Engineer: The target is a Mov34/MPN/PAD-1 family protein from Pseudomonas: MSPTLCFNCGLYADRQKAVPNETGGAILVVTDLKTKTIVIVDILPAPPDSETSPSHFIRGQEGQAKALKLVHNRTAGMVDYLGEWHSHPDGCPARSSQLDENLLNTLHRQMSIEGLPALMVIVAKGAVGFFLR
The starting design is an 87-residue minibinder: QKKFKDYYVEIPVDEDADFDALFEELSEQAEEEKKKNDGLDIEVEKVRSKDGTKRLRFRLTWEDEDDDEPARFLDIDAGRLKKLKKQ

Here is the predicted structure of the unmutated complex.
Amino acid sequence: MSPTLCFNCGLYADRQKAVPNETGGAILVVTDLKTKTIVIVDILPAPPDSETSPSHFIRGQEGQAKALKLVHNRTAGMVDYLGEWHSHPDGCPARSSQLDENLLNTLHRQMSIEGLPALMVIVAKGAVGFFLR
Amino acid sequence: QKKFKDYYVEIPVDEDADFDALFEELSEQAEEEKKKNDGLDIEVEKVRSKDGTKRLRFRLTWEDEDDDEPARFLDIDAGRLKKLKKQ
Repeated sequence: MSPTLCFNCGLYADRQKAVPNETGGAILVVTDLKTKTIVIVDILPAPPDSETSPSHFIRGQEGQAKALKLVHNRTAGMVDYLGEWHSHPDGCPARSSQLDENLLNTLHRQMSIEGLPALMVIVAKGAVGFFLR
Repeated sequence: QKKFKDYYVEIPVDEDADFDALFEELSEQAEEEKKKNDGLDIEVEKVRSKDGTKRLRFRLTWEDEDDDEPARFLDIDAGRLKKLKKQ
């Protein structure tokens, strides 16, 4: 078993269930703007209305607002959304594509309003890439 | 005028992982990523929260330019990491 960051097993498990299709979801964090610190605490699975194929993933919306509100309320406002993760199929490295860059740029515009960076995580076969903007 | 961003990102480490080995590996990867991106600085440190939870803390400093590609700050190769697990 590989040494791993806390949520990596979840990423690989979700990827394996979806192969040969891509999958993905939201990334949950705790932020402290005074110390500029972001703690990655969890990931969410793909909503049922997500658009998936072997070549792309577009995250759906079904149940997402409710799930995020539940987590936010249950943690007294500490845990919130900061980024997106998605998988790449066998043979595709954990490198950003043009579509991935467009996604991160969109996230960057949204998060910049609050003085936060945008986070993207790509899980490929045998590798996980972490990206920041 | 260019702007620099400076953030700490903390990522929890699995309780059964070899914390020292993971820190050494990810520090080496951070040096490799800095070589690939002149505008990126990464410092890695081991920290523990009050409840004893192990975290790796990355101090990330980078230039924030419109139209730039995202900065990759970590690339975890599962095959490479298998050799580092103890037990």
Where do they meet?

Analyst: The binder's first strand pairs with the target strand spanning Lys36 to Ile40, and its fourth with the stretch from Val128 to Leu132. The target's N-terminal loop lies alongside. Structures and outcomes alike are computed, with nothing confirmed by experiment. Each trial's replacements are made in the template, the best binder so far, and judged against it.

Engineer: What comes of Asp64→His in a loop, with Phe73→Ile in the fourth strand?

Analyst: They are predicted to impair binding severely, leaving no reliable pose. Asp64 only grazes the target, whereas Phe73 rests against its Phe130, Phe131 and Leu132. Losing that aromatic ring is the likelier cause, though neither replacement is tested alone.

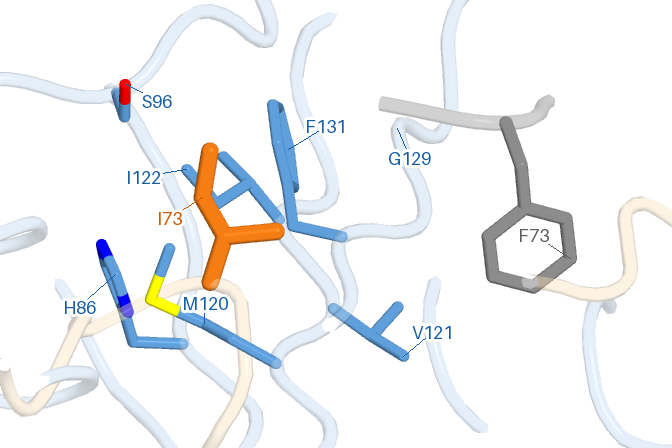
Phe73→Ile overlaid on the earlier pose near target Met120, Ile122 and Phe131, with the old side chain gray, the new orange and target residues blue. In every panel, a dashed line is a polar contact in that particular model; the text counts only contacts that most of the models share.

Engineer: And Leu22→Asn in the first helix, with Trp62→Met in the third strand?

Analyst: This pair underperforms badly in silico, and its placement is uncertain. Trp62 covers target Leu132 and Arg133, while Leu22 brushes Thr4 and Leu5. Either removing the ring or making a hydrophobic helix position polar could be responsible.

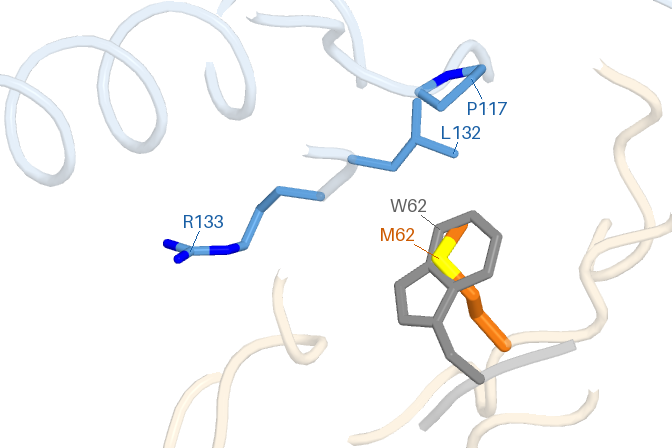
Trp62→Met beside target Pro117, Leu132 and Arg133.

Engineer: What about the loop replacements Glu65→Leu and Asp68→Gln?

Analyst: Predicted binding is essentially unchanged. Position 65 hydrogen-bonds to target Arg133 through its backbone, which leucine also supplies. Gln68 adds a similar bond, without evident benefit.

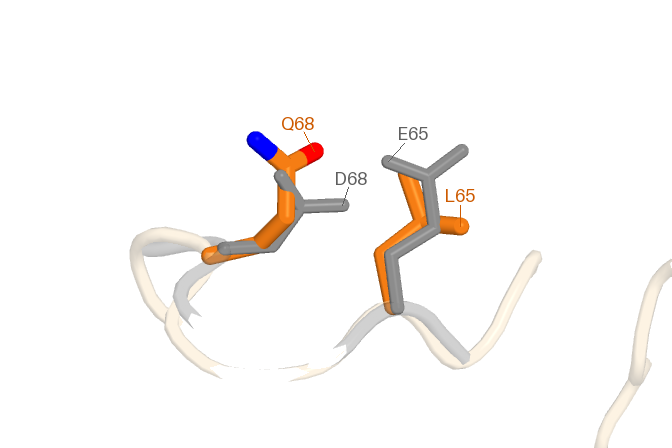
Asp68→Gln and Glu65→Leu, with no target residue close enough to draw.

Engineer: How does Asp75→Asn fare in the fourth strand?

Analyst: It is predicted to improve binding and enters the template. Aspartate grazes target Val128; asparagine also brushes Ala94, Ala127 and Gly129. Such faint contacts explain little, but a neutral amide may sit more comfortably than a charge beside this largely nonpolar surface.

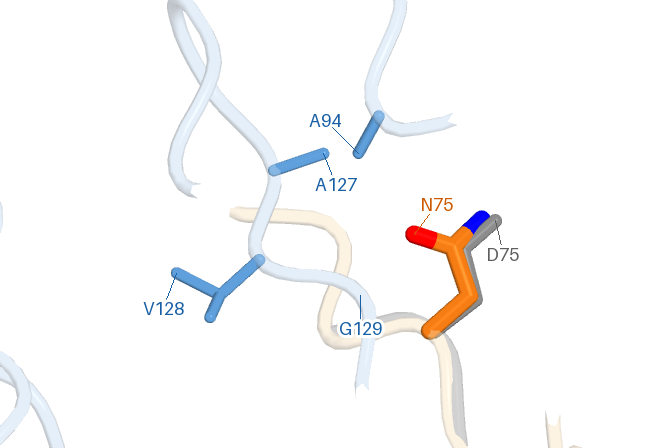
Asp75→Asn near target Ala94, Ala127, Val128 and Gly129.

Engineer: Now Tyr8→Ala in the first strand and Arg72→Gln in the fourth?

Analyst: Together they outperform the template in silico, and both are kept. Ala8 preserves tyrosine's backbone bonds to target Lys36 and Ile38 and its packing on Thr37. Arg72 puts a positive charge near target Arg95, whereas glutamine hydrogen-bonds to that arginine while retaining the Ala94 and Phe131 contacts. Binder Glu33 also gains a salt bridge to Arg95. Relieved repulsion is plausible, although the two effects cannot be separated.

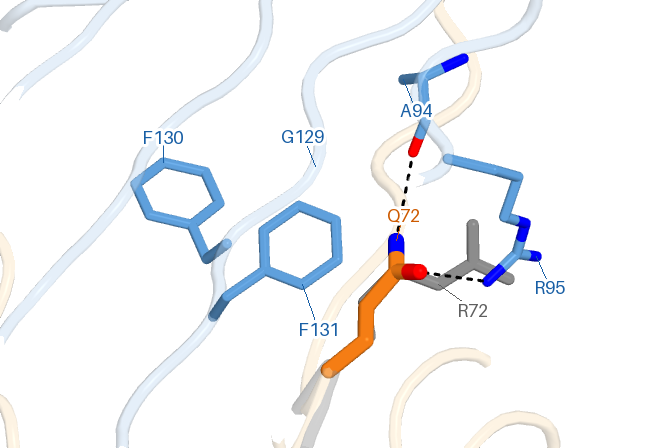
Arg72→Gln beside target Ala94, Arg95 and Phe131.

Engineer: What happens with Asp6→Asn and Val9→Thr, both in the first strand?

Analyst: Binding is predicted to weaken sharply, with no dependable pose. Asp6 hardly reaches the target, but Val9 nestles against its Ile38, Ile40 and Leu132. Threonine has a similar shape, yet may pay for placing a hydroxyl among those hydrocarbons.

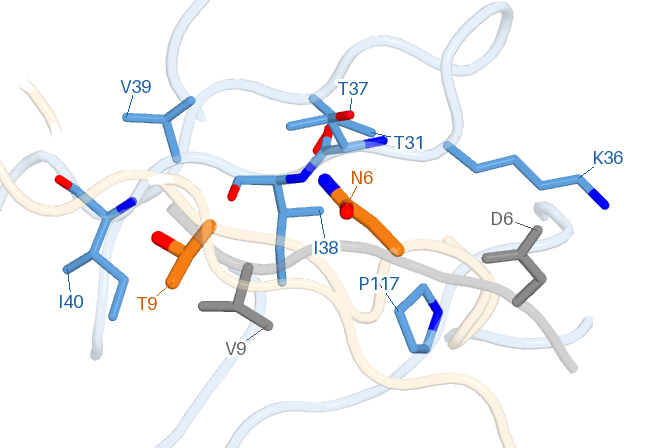
Val9→Thr and Asp6→Asn overlaid on the earlier pose near target Lys36, Ile38 and Ile40.

Engineer: Take Tyr7→Trp in the first strand, along with Trp62→Tyr and Asp68→Gly.

Analyst: The combination is predicted to strengthen binding, so all three carry forward. Tyr7 contacts target Lys36 and Pro117; the larger tryptophan also reaches Thr31, Thr37, Ile38 and Leu116. Tyr62 keeps a ring on target Leu132 and adds Arg133, to which the Gly68 backbone hydrogen-bonds. Broader packing probably helps, but the credit belongs to the set.

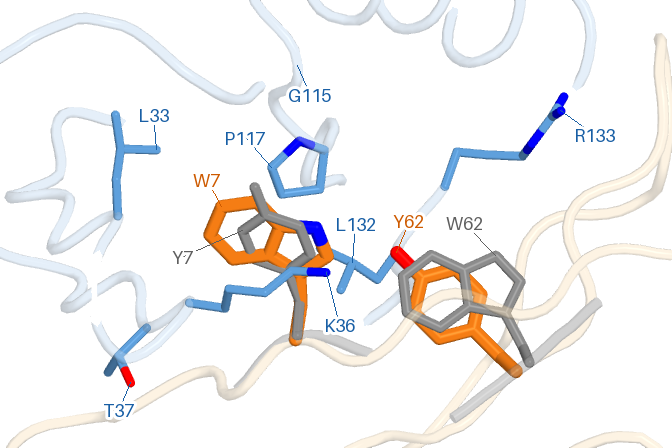
Tyr7→Trp and Trp62→Tyr near target Lys36, Pro117, Leu132 and Arg133.

Engineer: And Trp7→Glu, Leu22→Ile and, in a loop, Asp67→Trp?

Analyst: They fall far below the template in silico, and no trustworthy pose emerges. Leu22 now touches target Pro3 and Thr4, and Asp67 is peripheral. I suspect position 7 most, since glutamate swaps a broad packing surface for a charge beside target Ile38, Leu116 and Pro117.

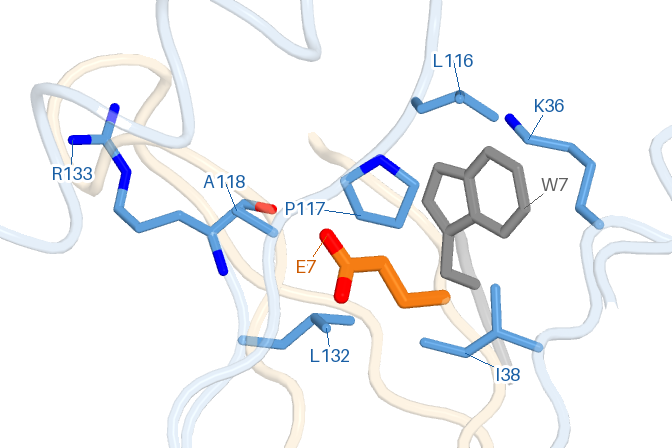
Trp7→Glu overlaid on the earlier pose near target Ile38, Leu116 and Pro117.

Engineer: What of Trp7→Tyr, with Asp14→Lys in a loop and Leu74→Pro in the fourth strand?

Analyst: These are predicted to impair binding greatly, and the pose shifts. Tyr7 retains only target Lys36 and Pro117, while Lys14 keeps aspartate's contacts with Thr4 and Cys6. Pro74 loses leucine's backbone bond and packing with target Phe130. Proline lacks the amide hydrogen used in strand pairing, so it may matter most, especially as earlier templates accommodate Tyr7.

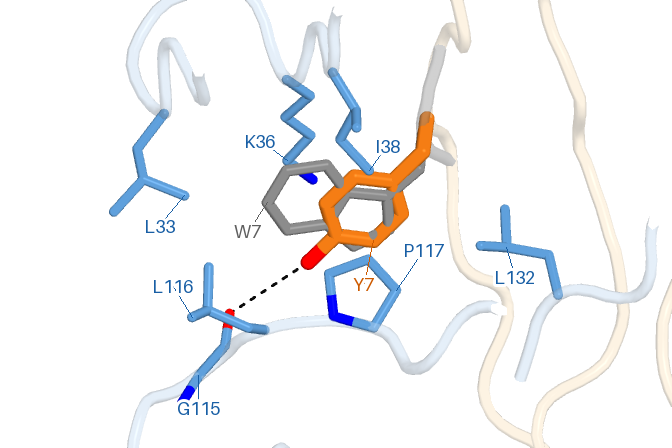
Trp7→Tyr near target Lys36, Ile38, Leu116 and Pro117.

Engineer: How about Asn75→Pro?

Analyst: It underperforms in silico. In this template asparagine lies against target Arg95, whereas proline merely skims Val128 and Gly129. The salt bridge from binder Glu33 also disappears, perhaps because proline distorts the strand.

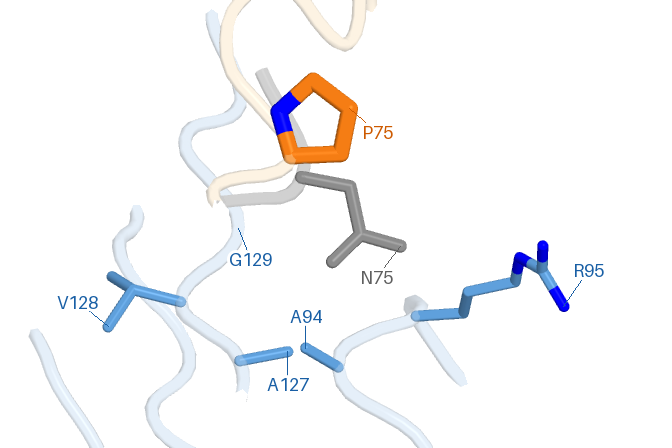
Asn75→Pro near target Arg95, Val128 and Gly129.

Engineer: Consider Glu10→Leu and Ala71→Val in the paired strands, with Ala78→Leu in the second helix.

Analyst: Predicted binding holds about level. Positions 10 and 71 keep their backbone bonds, to target Ile38 and Ile40 and to Leu132 respectively. Leu78 extends to target Tyr12 and Ala127, but binder Lys5 loses its hydrogen bond to His108. Gains and losses may cancel.

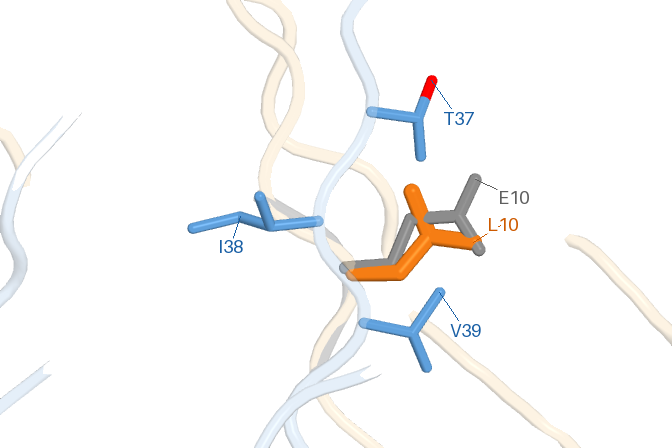
Glu10→Leu beside target Thr37, Ile38 and Val39.

Engineer: What about Glu10→Ile, plus Glu33→Ile and Lys36→Glu in the binder's first helix?

Analyst: The set is predicted to weaken binding. Ile10 preserves glutamate's contacts, but Ile33 cannot form the salt bridge to target Arg95. Glu36 removes a like charge near that arginine without gaining a steady contact. The lost bridge could contribute, as could the hydrogen bond lost between binder Arg59 and target Thr37.

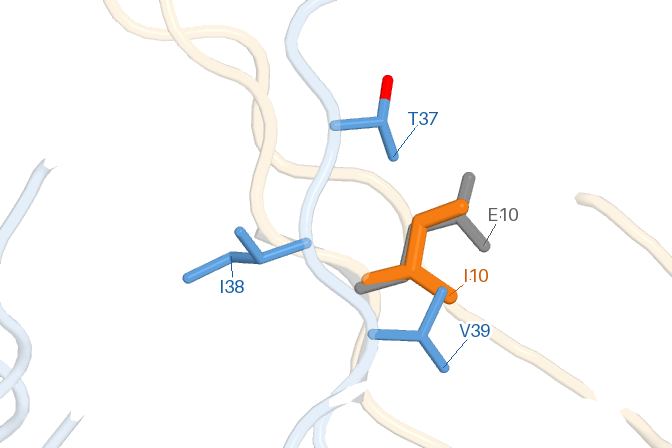
Glu10→Ile beside target Thr37, Ile38 and Val39.

Engineer: And Leu22→Val, with Thr61→Val in the third strand?

Analyst: There is little difference in silico. The shorter Val22 gives up target Pro3 but keeps Thr4, and position 61 has no lasting target contact either way. The Pro3 contact appears dispensable here.

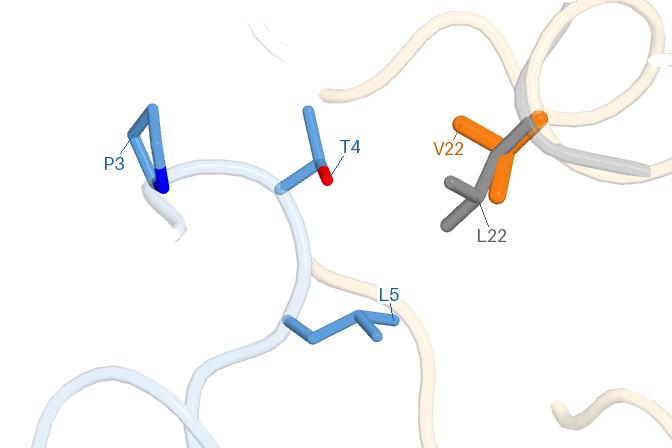
Leu22→Val near target Pro3, Thr4 and Leu5.

Engineer: What does Ala78→Leu do alone?

Analyst: It leaves predicted binding much the same. Leucine keeps alanine's backbone bond to target Gly126 and adds packing on Tyr12 and Val128. There is apparently room for bulk, but no reward for it.

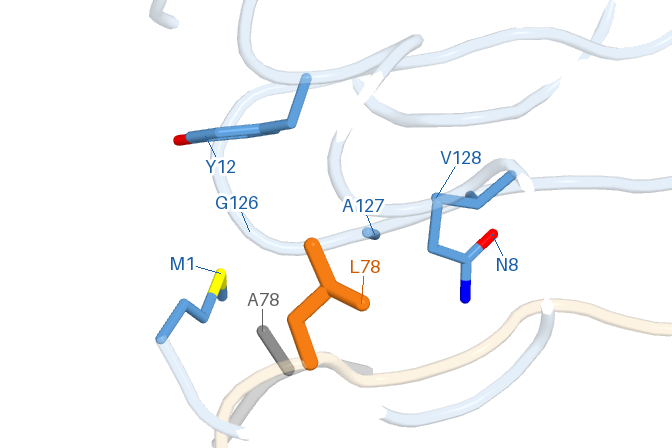
Ala78→Leu near target Tyr12, Gly126 and Val128.

Engineer: And Glu10→Leu alone?

Analyst: That replacement is predicted to impair binding. Leucine packs on target Thr37 and Val39 just as glutamate does, so its own contacts offer no explanation. Binder Arg59 again loses its bond to Thr37, and binder Asp6 its bond to target Lys36. Glutamate may help organize this polar network, though the level result with Val71 and Leu78 suggests the cost can be offset.

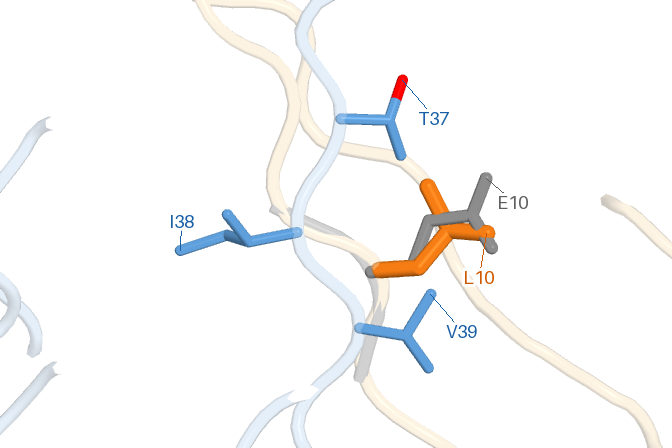
Glu10→Leu next to target Thr37, Ile38 and Val39.

Engineer: How does Leu26→Tyr fare in the first helix?

Analyst: Tyrosine underperforms in silico. Both residues touch target Leu5, but the binder loses Ala17's contact with Pro3, Glu33's bridge to Arg95 and Gln72's bond to Ala94. The bulkier ring may nudge the helix out of position.

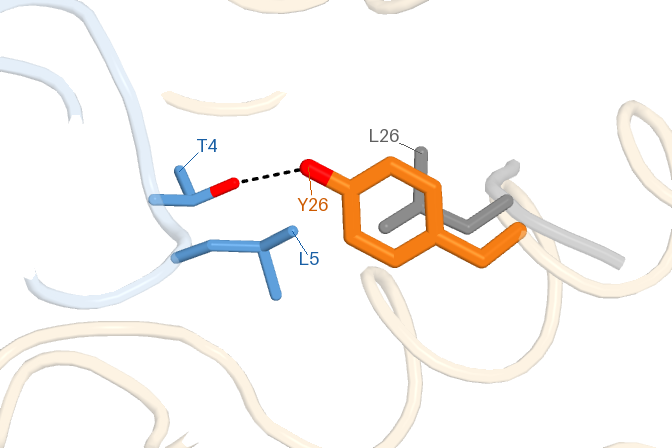
Leu26→Tyr beside target Thr4 and Leu5.

Engineer: What about Arg55→Tyr in the third strand?

Analyst: No appreciable change in binding is predicted. Either side chain rests on target Val39, suggesting that this contact needs some nonpolar surface but no particular charge.

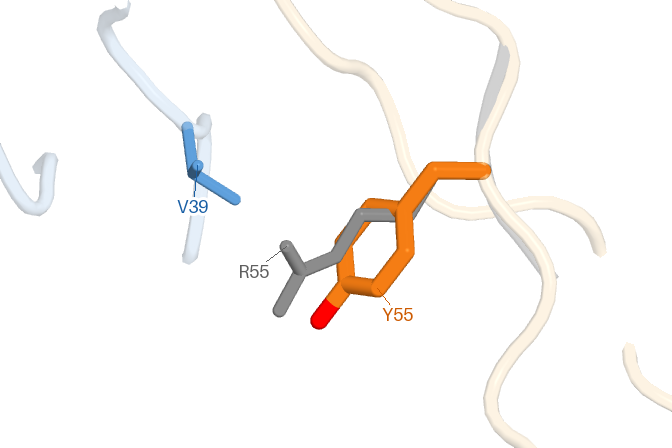
Arg55→Tyr beside target Val39.

Engineer: Suppose Glu10→Leu comes with Glu65→Pro?

Analyst: The pair is predicted to weaken binding. Pro65 maintains the backbone bond to target Arg133, and Leu10 keeps its strand contacts. The bonds from binder Asp6 and Arg59 vanish as with Leu10 alone, so that replacement could account for the decline.

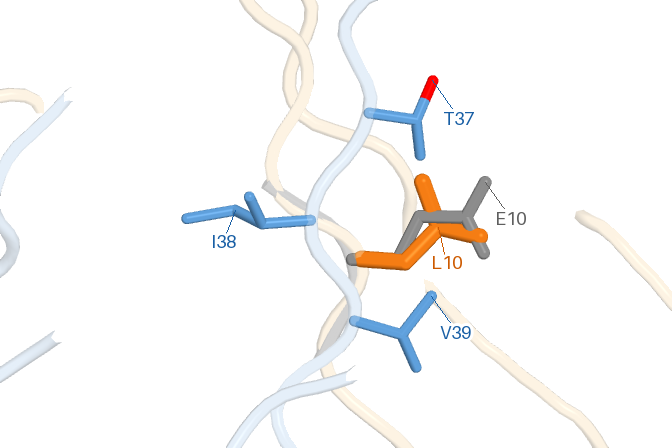
Glu10→Leu near target Thr37, Ile38 and Val39.

Engineer: And Asn75→Arg?

Analyst: Arginine is predicted to impair binding. It loses asparagine's packing on target Arg95 and only brushes Ala94 and the Ala127 to Gly129 stretch. Binder Glu33's salt bridge and Gln72's bond to Ala94 also go. Repulsion from Arg95 may contribute, and since aspartate and proline also trail asparagine, a small neutral amide seems the best fit.

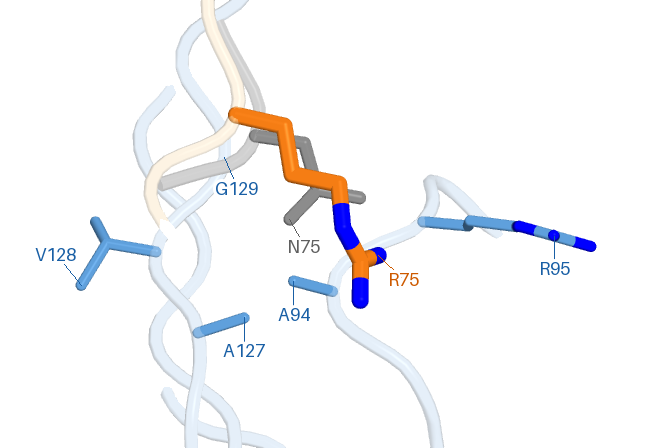
Asn75→Arg near target Ala94, Arg95 and Val128.

Engineer: Which design comes out best overall?

Analyst: The template carrying Tyr7→Trp, Tyr8→Ala, Trp62→Tyr, Asp68→Gly, Arg72→Gln and Asp75→Asn. It far outperforms the starting design in silico, with a confidently predicted interface.
Its sequence is: QKKFKDWAVEIPVDEDADFDALFEELSEQAEEEKKKNDGLDIEVEKVRSKDGTKRLRFRLTYEDEDDGEPAQFLNIDAGRLKKLKKQ

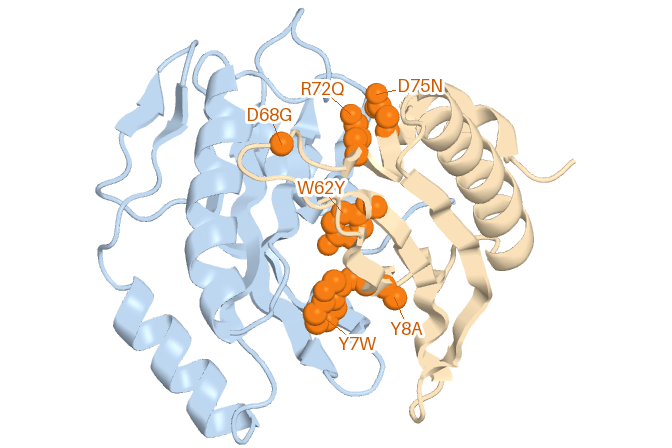
The final complex, with the target pale blue, the binder pale orange and side chains that differ from the start as orange spheres.

Engineer: So what does this target want from a binder?

Analyst: The predictions favor two backbone-paired strands, one along target Lys36 to Ile40 and one along Val128 to Leu132, supported by hydrophobic side chains. On the binder, that means a large aromatic at 7 reaching target Leu116 and Pro117, valine at 9 against Ile38 and Ile40, and rings at 62 and 73 near Leu132 and Phe130. These preferences come from combined replacements, so each is tentative.

Around target Arg95, they favor neutral amides at binder positions 72 and 75, with Glu33 as a salt-bridge partner. Glu10 and Leu26 are best retained, while 55, 65 and 78 tolerate the alternatives tried. They disfavor proline at 74 or 75, charge at 7 or 75, a polar group at 9 and extra bulk at 26.